# Mutations of an antibody Fv against a Gp138 domain protein

The target was the phage protein Gp138 N-terminal domain-containing protein from Chitiniphilus eburneus.

Target sequence: MIGYDNRLIDAMLSGVLAALDGASNPAKVAIYPAPRPADGVPNAAPLVTVPLARPAGTVATGKLTLAPSADGLVLVEGDPAWCRICDGNDRLLLVADVAPQSAPGNAEIILNAERLYAGGAVRIVSGEIAPHG

Starting Fv, numbered sequentially along each chain: VH: DVQLQESGPSLVKPSQTLSLTCSVTGDSVTSDAWSWIRKFPGNRLEYMGYVAYDGTTYYNPSLKSRISITRDTSKNQYYLDLNSVTTEDTATYYCANALLYYWGQGTLVTVSA VL: DIVLTQSPATLSVTPGNSVSLSCRASQSIDDILHWYQQKSHESPRLLIKYASELESGIPSRFSGSGSGTDFTLSINSVETEDFGMYFCQQAHKHPKTFGGGTKLEIK

The two are predicted to dock like this:
């Protein structure tokens, strides 16, 4: 039986969503190249930071689907590999994997490009967070 | 709704500095990255550069030594300075966000003795 | 710099007919290609983002396709308000560059 587990998962993800929306500024996704540090603390500036809408996403059927509010302006050239998903005060809530749409694997955040170039535009094609996987 | 409005002189003499202002309304100048683009006679468009939301700048290498883009957060404006102009700098100048989704109306600047 | 080559330079069409405009990039730009319309005495107007994503408020007779190096803007059943210049623009890497434009004019 699976339905009860989804209701619990949705309740937990609704808490994540509320935390993302808890600051006065929008939440954001900061995208970084490999390697992902074990402690989630980046060694350099992100390649790009993509703002989320308010609400930052929607929760249904055991997953949180993120809602970007704008495209990203890439500031640093590189190959995206992971991200920090932060509230509007830059407080870390989640660390997730990033991959291009051409090779998505199991990444939570999917971009429309493989390599990001400074000055270029990038779009989050999809962003889905689930507690198991 | 975001609106962009260019202002500045329509005529500049060779060797002088072309200075333009873009006034931003409907959004904060710190919430996006802001750019200048120009359109030459003959419909050729050139991306000149931007100032990003963290204050860093990018300038097209063709203009690197002559161009400066700055912003003033208290006035909600950003600026173009293009030094040492020649008649080849005659163009319509547009302000826009750095991704080019929102454009100003454009202002024609003629460089002539 | 990434060169965008638009063809044809001028396209004459009778209202009601359909047209396609071409943009070719000198190297792959993934799908990061935008299309703009510019009418006389106006600023450029964004029509399509990322090769195929129709911008809000743009009529559905406009559509775009392509990836890599070859891109197409299509206008199904051209209307009189569609005449003007059309530019493609890559937003893949510095410097952002534009095509030379296609003038759409009444036949």
């Amino acid at each position: 039986m699976i339905g009860y587990d989804n209701r619990l998962i949705d309740a937990m993800l609704s808490g994540v969503l509320a935390a993302l929306d808890g600051a006065s500024n929008p939440a954001k996704v900061a995208i970084y190249p490999a390697p992902r540090p074990a402690d989630g603390v980046p060694n350099a500036a992100p390649l790009v930071t993509v703002p989320l809408a308010r609400p930052a996403g929607t929760v249904a059927t055991g997953k949180l689907t993120l809602a970007p509010s704008a495209d990203g302006l890439v500031l640093v050239e590189g190959d995206p590999a992971w991200c920090r998903i932060c509230d509007g005060n830059d407080r870390l809530l989640l660390v997730a994997d990033v991959a291009p749409q051409s090779a998505p694997g199991n990444a939570e955040i999917i971009l429309n490009a493989e390599r990001l170039y400074a000055g270029g535009a990038v779009r989050i094609v999809s962003g889905e967070i689930a507690p198991h996987g | 709704d975001v609106q962009l409005q260019e202002s500045g002189p329509s005529l500049v003499k060779p060797s002088q500095t072309l200075s333009l202002t873009c006034s931003v309304t409907g959004d904060s100048v710190t919430s996006d990255a802001w750019s200048w683009i120009r359109k030459f006679p003959g419909n050729r468009l050139e991306y000149m550069g931007y100032v990003a939301y963290d204050g860093t700048t990018y300038y097209n290498p063709s203009l690197k030594s002559r161009i400066s883009i700055t912003r003033d957060t208290s006035k909600n404006q950003y600026y173009l300075d293009l030094n040492s102009v020649t008649t080849e700098d005659t163009a319509t100048y547009y302000c826009a966000n750095a991704l080019l989704y929102y454009w100003g109306q454009g202002t024609l600047v003629t460089v002539s003795a | 710099d990434i060169v965008l080559t638009q063809s044809p330079a001028t396209l004459s069409v009778t209202p009601g007919n359909s047209v396609s405009l071409s943009c070719r990039a000198s190297q792959s730009i993934d799908d990061i290609l935008h299309w703009y319309q510019q009418k006389s005495h106006e600023s450029p107007r964004l029509l399509i983002k990322y090769a195929s994503e129709l911008e809000s408020g743009i009529p559905s007779r406009f559509s775009g396709s392509g990836s890599g190096t070859d891109f197409t803007l299509s206008i199904n059943s051209v209307e009189t308000e569609d005449f003007g210049m059309y530019f493609c623009q890559q937003a893949h890497k510095h410097p952002k560059t534009f095509g030379g434009g296609t003038k759409l004019e009444i036949k």

All structures and binding outcomes were computed predictions, not measurements.

## The light-chain loops and target Asp71

The first candidate, light aspartate 30 to glutamate with light histidine 92 to methionine, was predicted to bind more strongly than the starting design. The longer Glu30 still grazed target Ala113 and Glu114 and now brushed Arg115, while Met92 kept the contact with target Tyr117. Heavy Tyr53 gained a hydrogen bond to the target Leu73 backbone, and light His94 lost one to target Ala118. These shifts did not clearly explain the gain. Both mutations entered the reference, the best design so far.

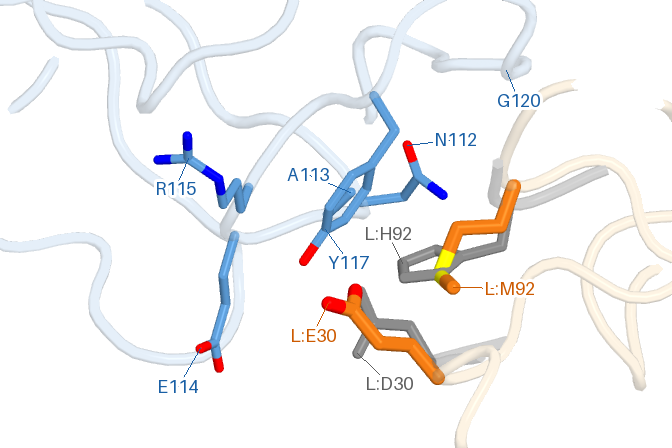
Light Asp30 to Glu and His92 to Met near target Ala113, Glu114, Arg115 and Tyr117, with old side chains gray, new ones orange and the target blue. Here and below, any dashes link polar atoms that lie close in one sampled model; the text counts only contacts that most of the models share.

Applied to the reference, heavy tyrosine 50 to glycine, heavy tyrosine 101 to asparagine and light isoleucine 32 to arginine disfavored predicted binding. Heavy position 50 lost target Leu73, heavy position 101 lost its hydrogen bond to target Asp71, and light Lys49 lost its salt bridge to that aspartate. A new bond from Arg32 to the target Asn112 backbone apparently could not compensate.

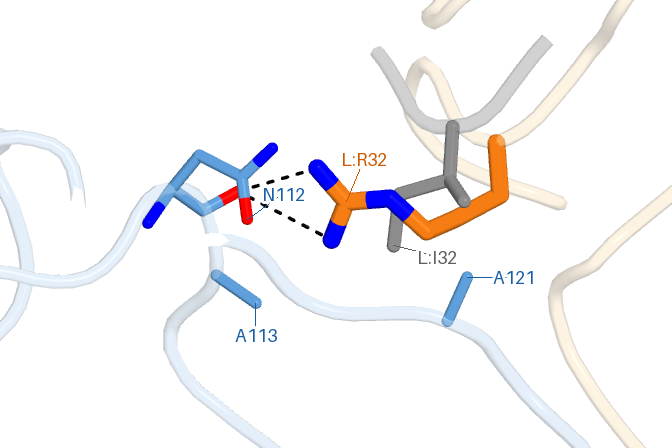
Light Ile32 to Arg beside target Asn112, Ala113 and Ala121.

With heavy leucine 99 to lysine, light aspartate 31 to serine and light glutamate 53 to glutamine, modelled binding deteriorated sharply. No reliable complex emerged, so new contacts could not be read. Leu99 had lain against target Asp71, Leu73 and Ala121, and Glu53 had formed a salt bridge with target Arg123. Placing a charge in a largely nonpolar site and neutralizing Glu53 were both plausible causes.

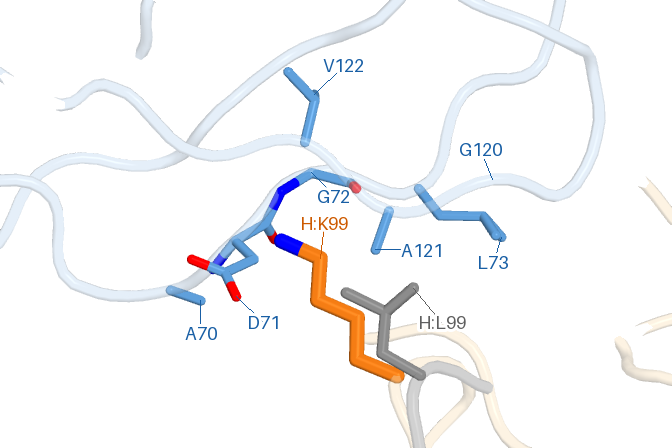
Heavy Leu99 to Lys, overlaid on the reference pose, near target Asp71, Leu73 and Ala121.

## Around target Leu73 and Ala121

Heavy alanine 52 to serine, heavy leucine 100 to alanine and light lysine 96 to leucine made the Fv stick more tightly in the model. Ser52 stayed at the fringe of target Leu73 and Leu75, Ala100 remained off the target, and Leu96 gave up the lysine's hydrogen bond to the target Gly119 backbone. Heavy Tyr50 now rested on Gly119, heavy Tyr53 traded its backbone bond for packing against Leu73, and light Glu30 settled onto target Ala113. Closer packing may have helped, but no mutation was isolated. All three were carried forward.

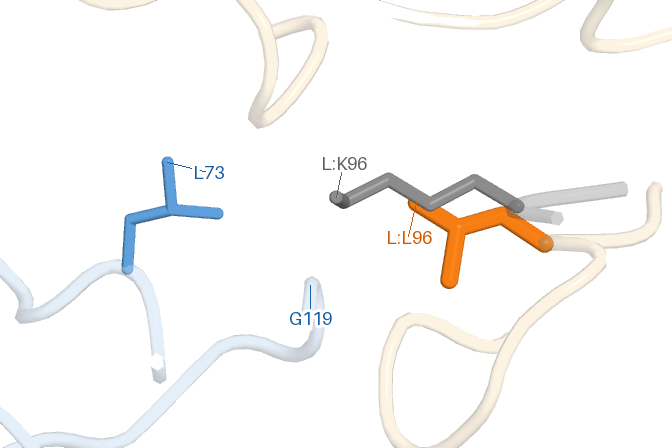
Light Lys96 to Leu near target Leu73 and Gly119.

Introduced into the new reference, heavy tyrosine 53 to arginine, heavy tyrosine 101 to lysine and light glutamate 30 to glutamine produced a large predicted loss. Arg53 left target Leu73, and Lys101 failed to engage target Asp71 despite its complementary charge. Gln30 preserved the contacts with target Ala113 and Glu114, which pointed toward the missing tyrosines as the likelier cause.

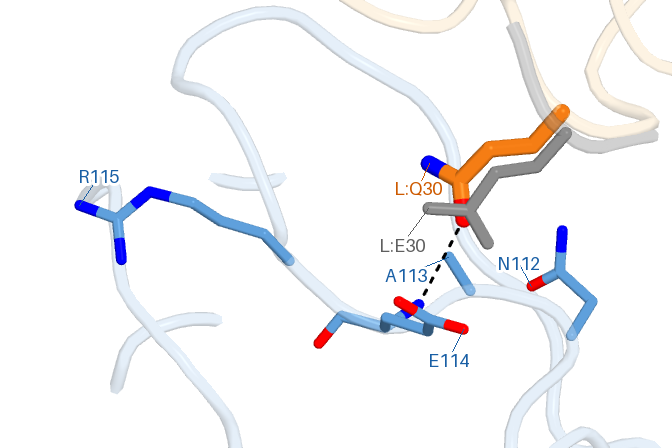
Light Glu30 to Gln beside target Ala113 and Glu114.

Swapping heavy leucine 99 to isoleucine left a much weaker predicted binder. The isoleucine kept target Ala121 but lost Leu73, and light Tyr50 slipped off Ala121. Because the two side chains are equally large and similarly hydrophobic, shape probably mattered: isoleucine branches closer to the backbone and may not fit the same space.

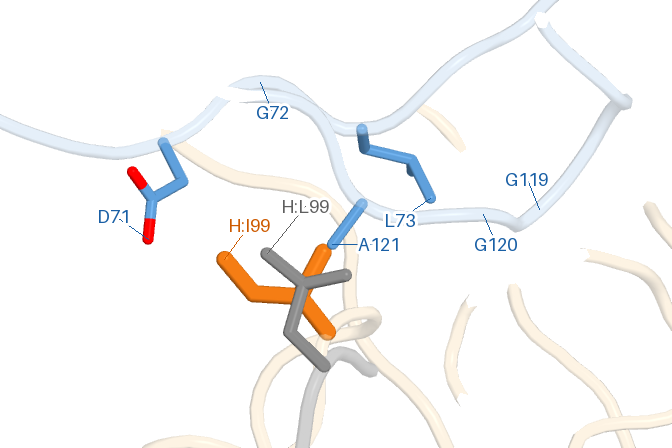
Heavy Leu99 to Ile near target Leu73 and Ala121.

The candidate with heavy tyrosine 53 to glutamine, light tyrosine 50 to valine and light alanine 91 to valine was expected to bind far more weakly than the reference. Gln53 only skimmed target Leu73. Val50 kept target Arg123 but lost Asn112, Ala121 and the hydrogen bond to Asp71. Light Lys49 also lost Asp71 and sat near the similarly charged Arg123. This disruption probably outweighed Val91's added packing against Ala121.

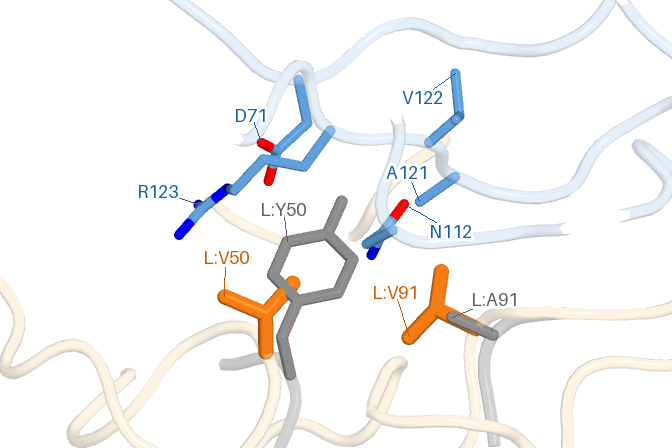
Light Tyr50 to Val and Ala91 to Val near target Asp71, Asn112, Ala121 and Arg123.

## Target Tyr117 and Arg123

Reverting light methionine 92 to histidine was binding-neutral in the prediction. Either side chain lay against target Tyr117, suggesting that the ring accepted a flexible or an aromatic partner. This hinted that the first candidate's gain owed more to Glu30, although the background had since changed. The reference kept Met92.

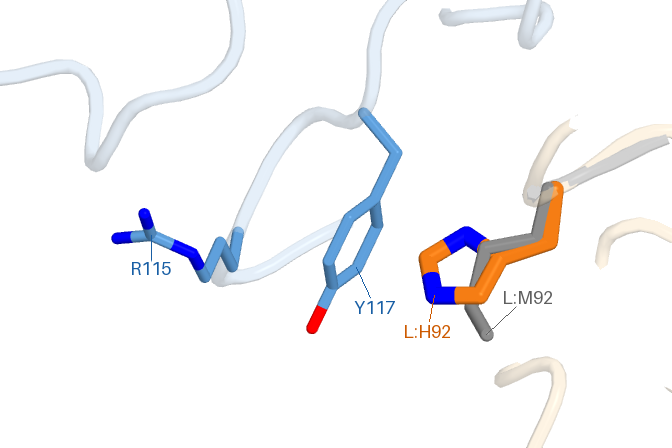
Light Met92 to His beside target Arg115 and Tyr117.

For light aspartate 31 to threonine, glutamate 53 to tyrosine and methionine 92 to serine, predicted binding declined. Both acids had formed salt bridges with target Arg123, and Asp31 had also hydrogen-bonded to target Asn112. Their neutral replacements kept only glancing contacts, and the short Ser92 scarcely reached target Tyr117. Light Lys49 again approached Arg123, so poorer charge balance may have contributed.

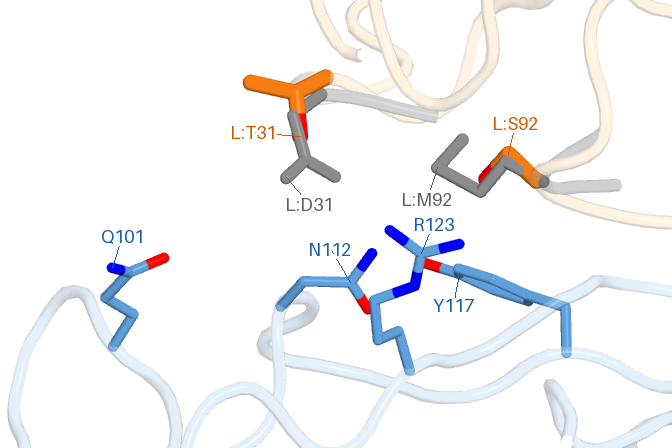
Light Asp31 to Thr and Met92 to Ser near target Asn112, Tyr117 and Arg123.

With light serine 52 to aspartate and methionine 92 to histidine, the modelled Fv held the target about as well as before. Position 52 had no lasting target contact in either form, and His92 again met target Tyr117. Heavy Leu99 lost target Leu73 without evident cost, so that contact alone might not explain the isoleucine result. The reference was unchanged.

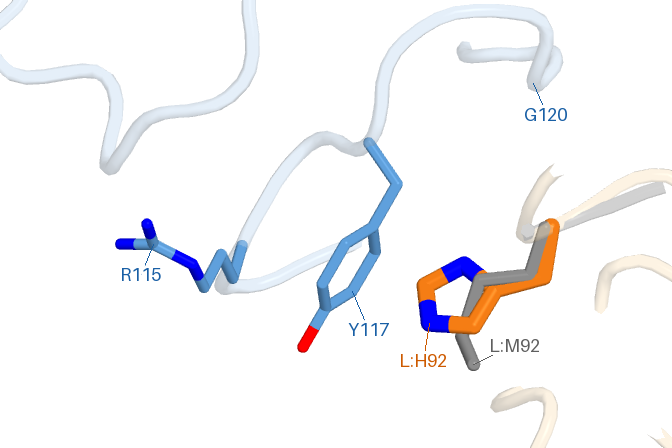
Light Met92 to His near target Arg115, Tyr117 and Gly120.

## Target Ala118 to Ala121 and neighboring sites

Light alanine 91 to lysine with light histidine 94 to aspartate produced a loss in computed binding. Lys91 kept the backbone hydrogen bond to target Ala121 and added packing there, although light Tyr50 lost that residue. Asp94 retained target Gly119 and gained a backbone bond to Ala118. The contacts did not explain the loss; one possibility was the cost of shielding two charged groups from water against an uncharged surface.

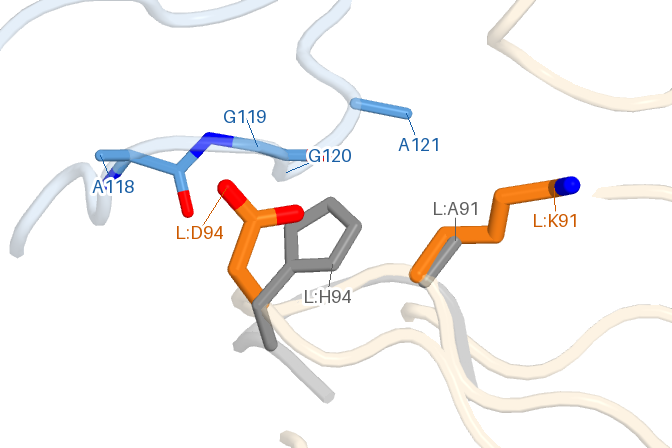
Light His94 to Asp and Ala91 to Lys along target Ala118 to Ala121.

Swapping heavy tyrosine 58 to leucine gave a stronger predicted binder. The tyrosine had made no consistent target contact, whereas the leucine nestled against target Ala118, and light Glu30 gained packing with target Glu114. A compact aliphatic side chain probably suited the alanine's methyl group better than the ring did. Leu58 joined the reference.

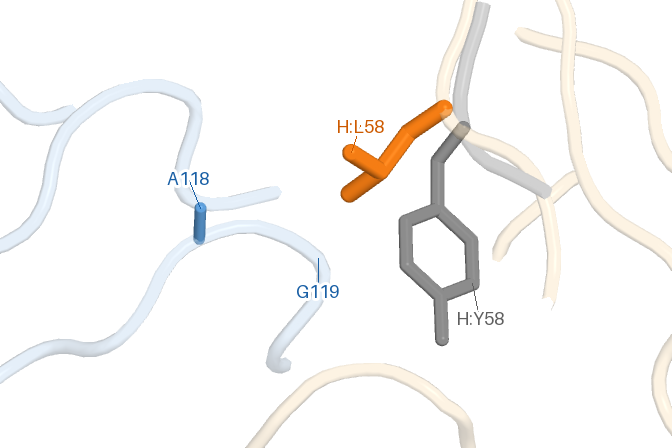
Heavy Tyr58 to Leu beside target Ala118 and Gly119.

The candidate with heavy tyrosine 53 to serine, heavy leucine 99 to tyrosine and light leucine 96 to phenylalanine was predicted to bind much more weakly. Tyr99 added hydrogen bonds to the target Asp71 and Leu73 backbone, and Phe96 covered target Gly119 and Gly120. However, Ser53 lost touch with the target, heavy Leu58 left Ala118, heavy Ala98 left Leu73, and light Lys49 lost its salt bridge. The bulky rings may have displaced their neighbors.

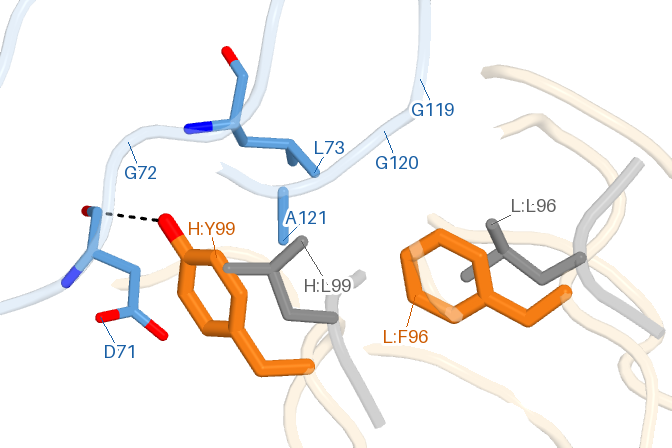
Heavy Leu99 to Tyr and light Leu96 to Phe near target Asp71, Leu73, Gly119 and Ala121.

Applied together, light aspartate 31 to asparagine, alanine 91 to valine and lysine 93 to serine disfavored modelled binding. Val91 added packing with target Ala121 and Ser93 kept target Tyr117, but Asn31 lost the hydrogen bond to target Asn112. Heavy Leu99 left target Leu73, and light Lys49 neared target Arg123. As with Thr31, removing the acid may have contributed.

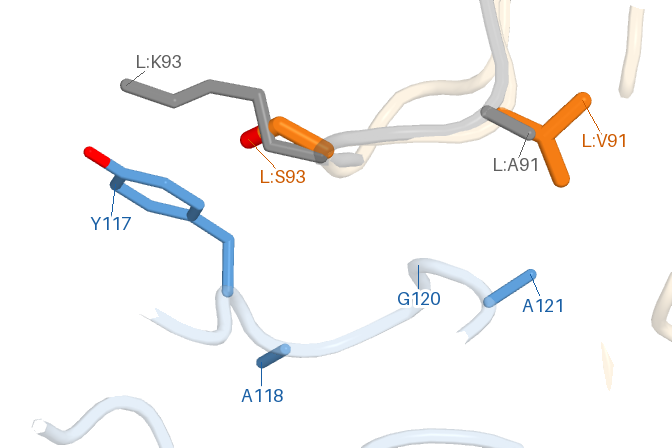
Light Lys93 to Ser and Ala91 to Val near target Tyr117 and Ala121.

With heavy tyrosine 53 to tryptophan, light tyrosine 50 to asparagine and light alanine 91 to leucine, predicted binding persisted essentially unchanged. Trp53 spread over target Leu73 and Leu75. Unlike valine, Asn50 preserved the hydrogen bond to target Asp71, and Leu91 kept the backbone bond to target Ala121. The tryptophan may have offset reduced packing around Asp71 and the loss of light Lys49's salt bridge. The reference was retained.

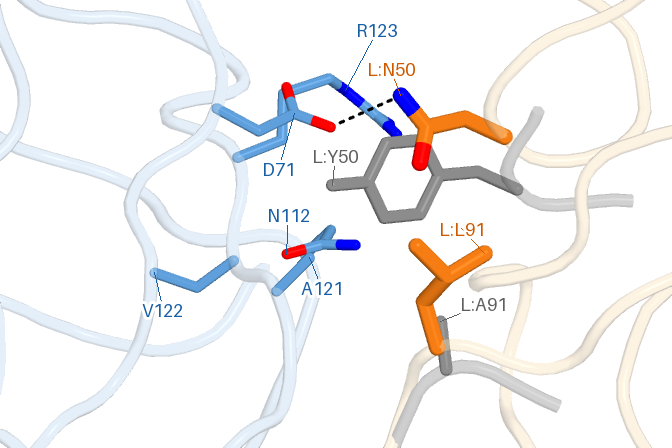
Light Tyr50 to Asn and Ala91 to Leu near target Asp71, Ala121 and Arg123.

## The resulting interface

The best design was the Leu58 candidate, which also carried heavy Ser52 and Ala100 and light Glu30, Met92 and Leu96. It was predicted to bind far better than the start, with a confidently modelled interface.

Final sequence: VH: DVQLQESGPSLVKPSQTLSLTCSVTGDSVTSDAWSWIRKFPGNRLEYMGYVSYDGTTLYNPSLKSRISITRDTSKNQYYLDLNSVTTEDTATYYCANALAYYWGQGTLVTVSA VL: DIVLTQSPATLSVTPGNSVSLSCRASQSIEDILHWYQQKSHESPRLLIKYASELESGIPSRFSGSGSGTDFTLSINSVETEDFGMYFCQQAMKHPLTFGGGTKLEIK

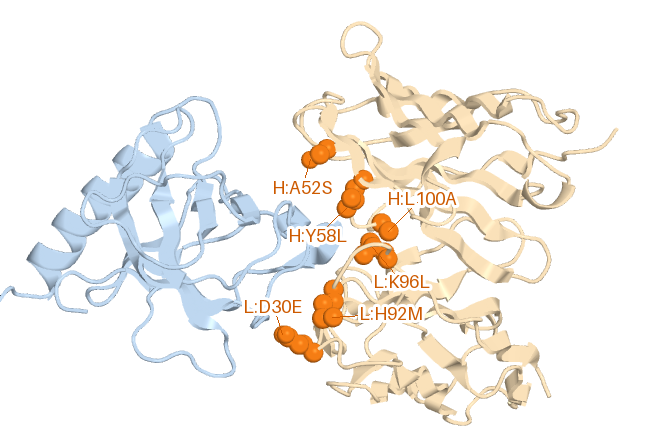
The final complex, with the target pale blue, the Fv pale orange and mutated side chains as orange spheres.

The predictions favored nonpolar cover for target Leu73, Ala118 and Ala121, supplied by heavy Tyr50, Leu58, Ala98 and Leu99, with an aromatic residue at heavy 53. Single mutations supported leucine at heavy 58 and 99, and methionine or histidine at light 92 against target Tyr117.

The remaining preferences came from combined mutations and were less certain. The models favored hydrogen-bond donors at heavy 101 and light 50 for target Asp71, best represented by tyrosines, and acids at light 31 and 53 near target Asn112 and Arg123. Light 91 and 94 provided backbone bonds to target Ala121 and Ala118, and no larger residue at light 91 appeared in an improved candidate.

The predictions argued against replacing heavy Leu99, even with isoleucine, against removing the heavy-chain tyrosines at 50 and 101 or the acids near Arg123, and against adding charges along target Ala118 to Ala121.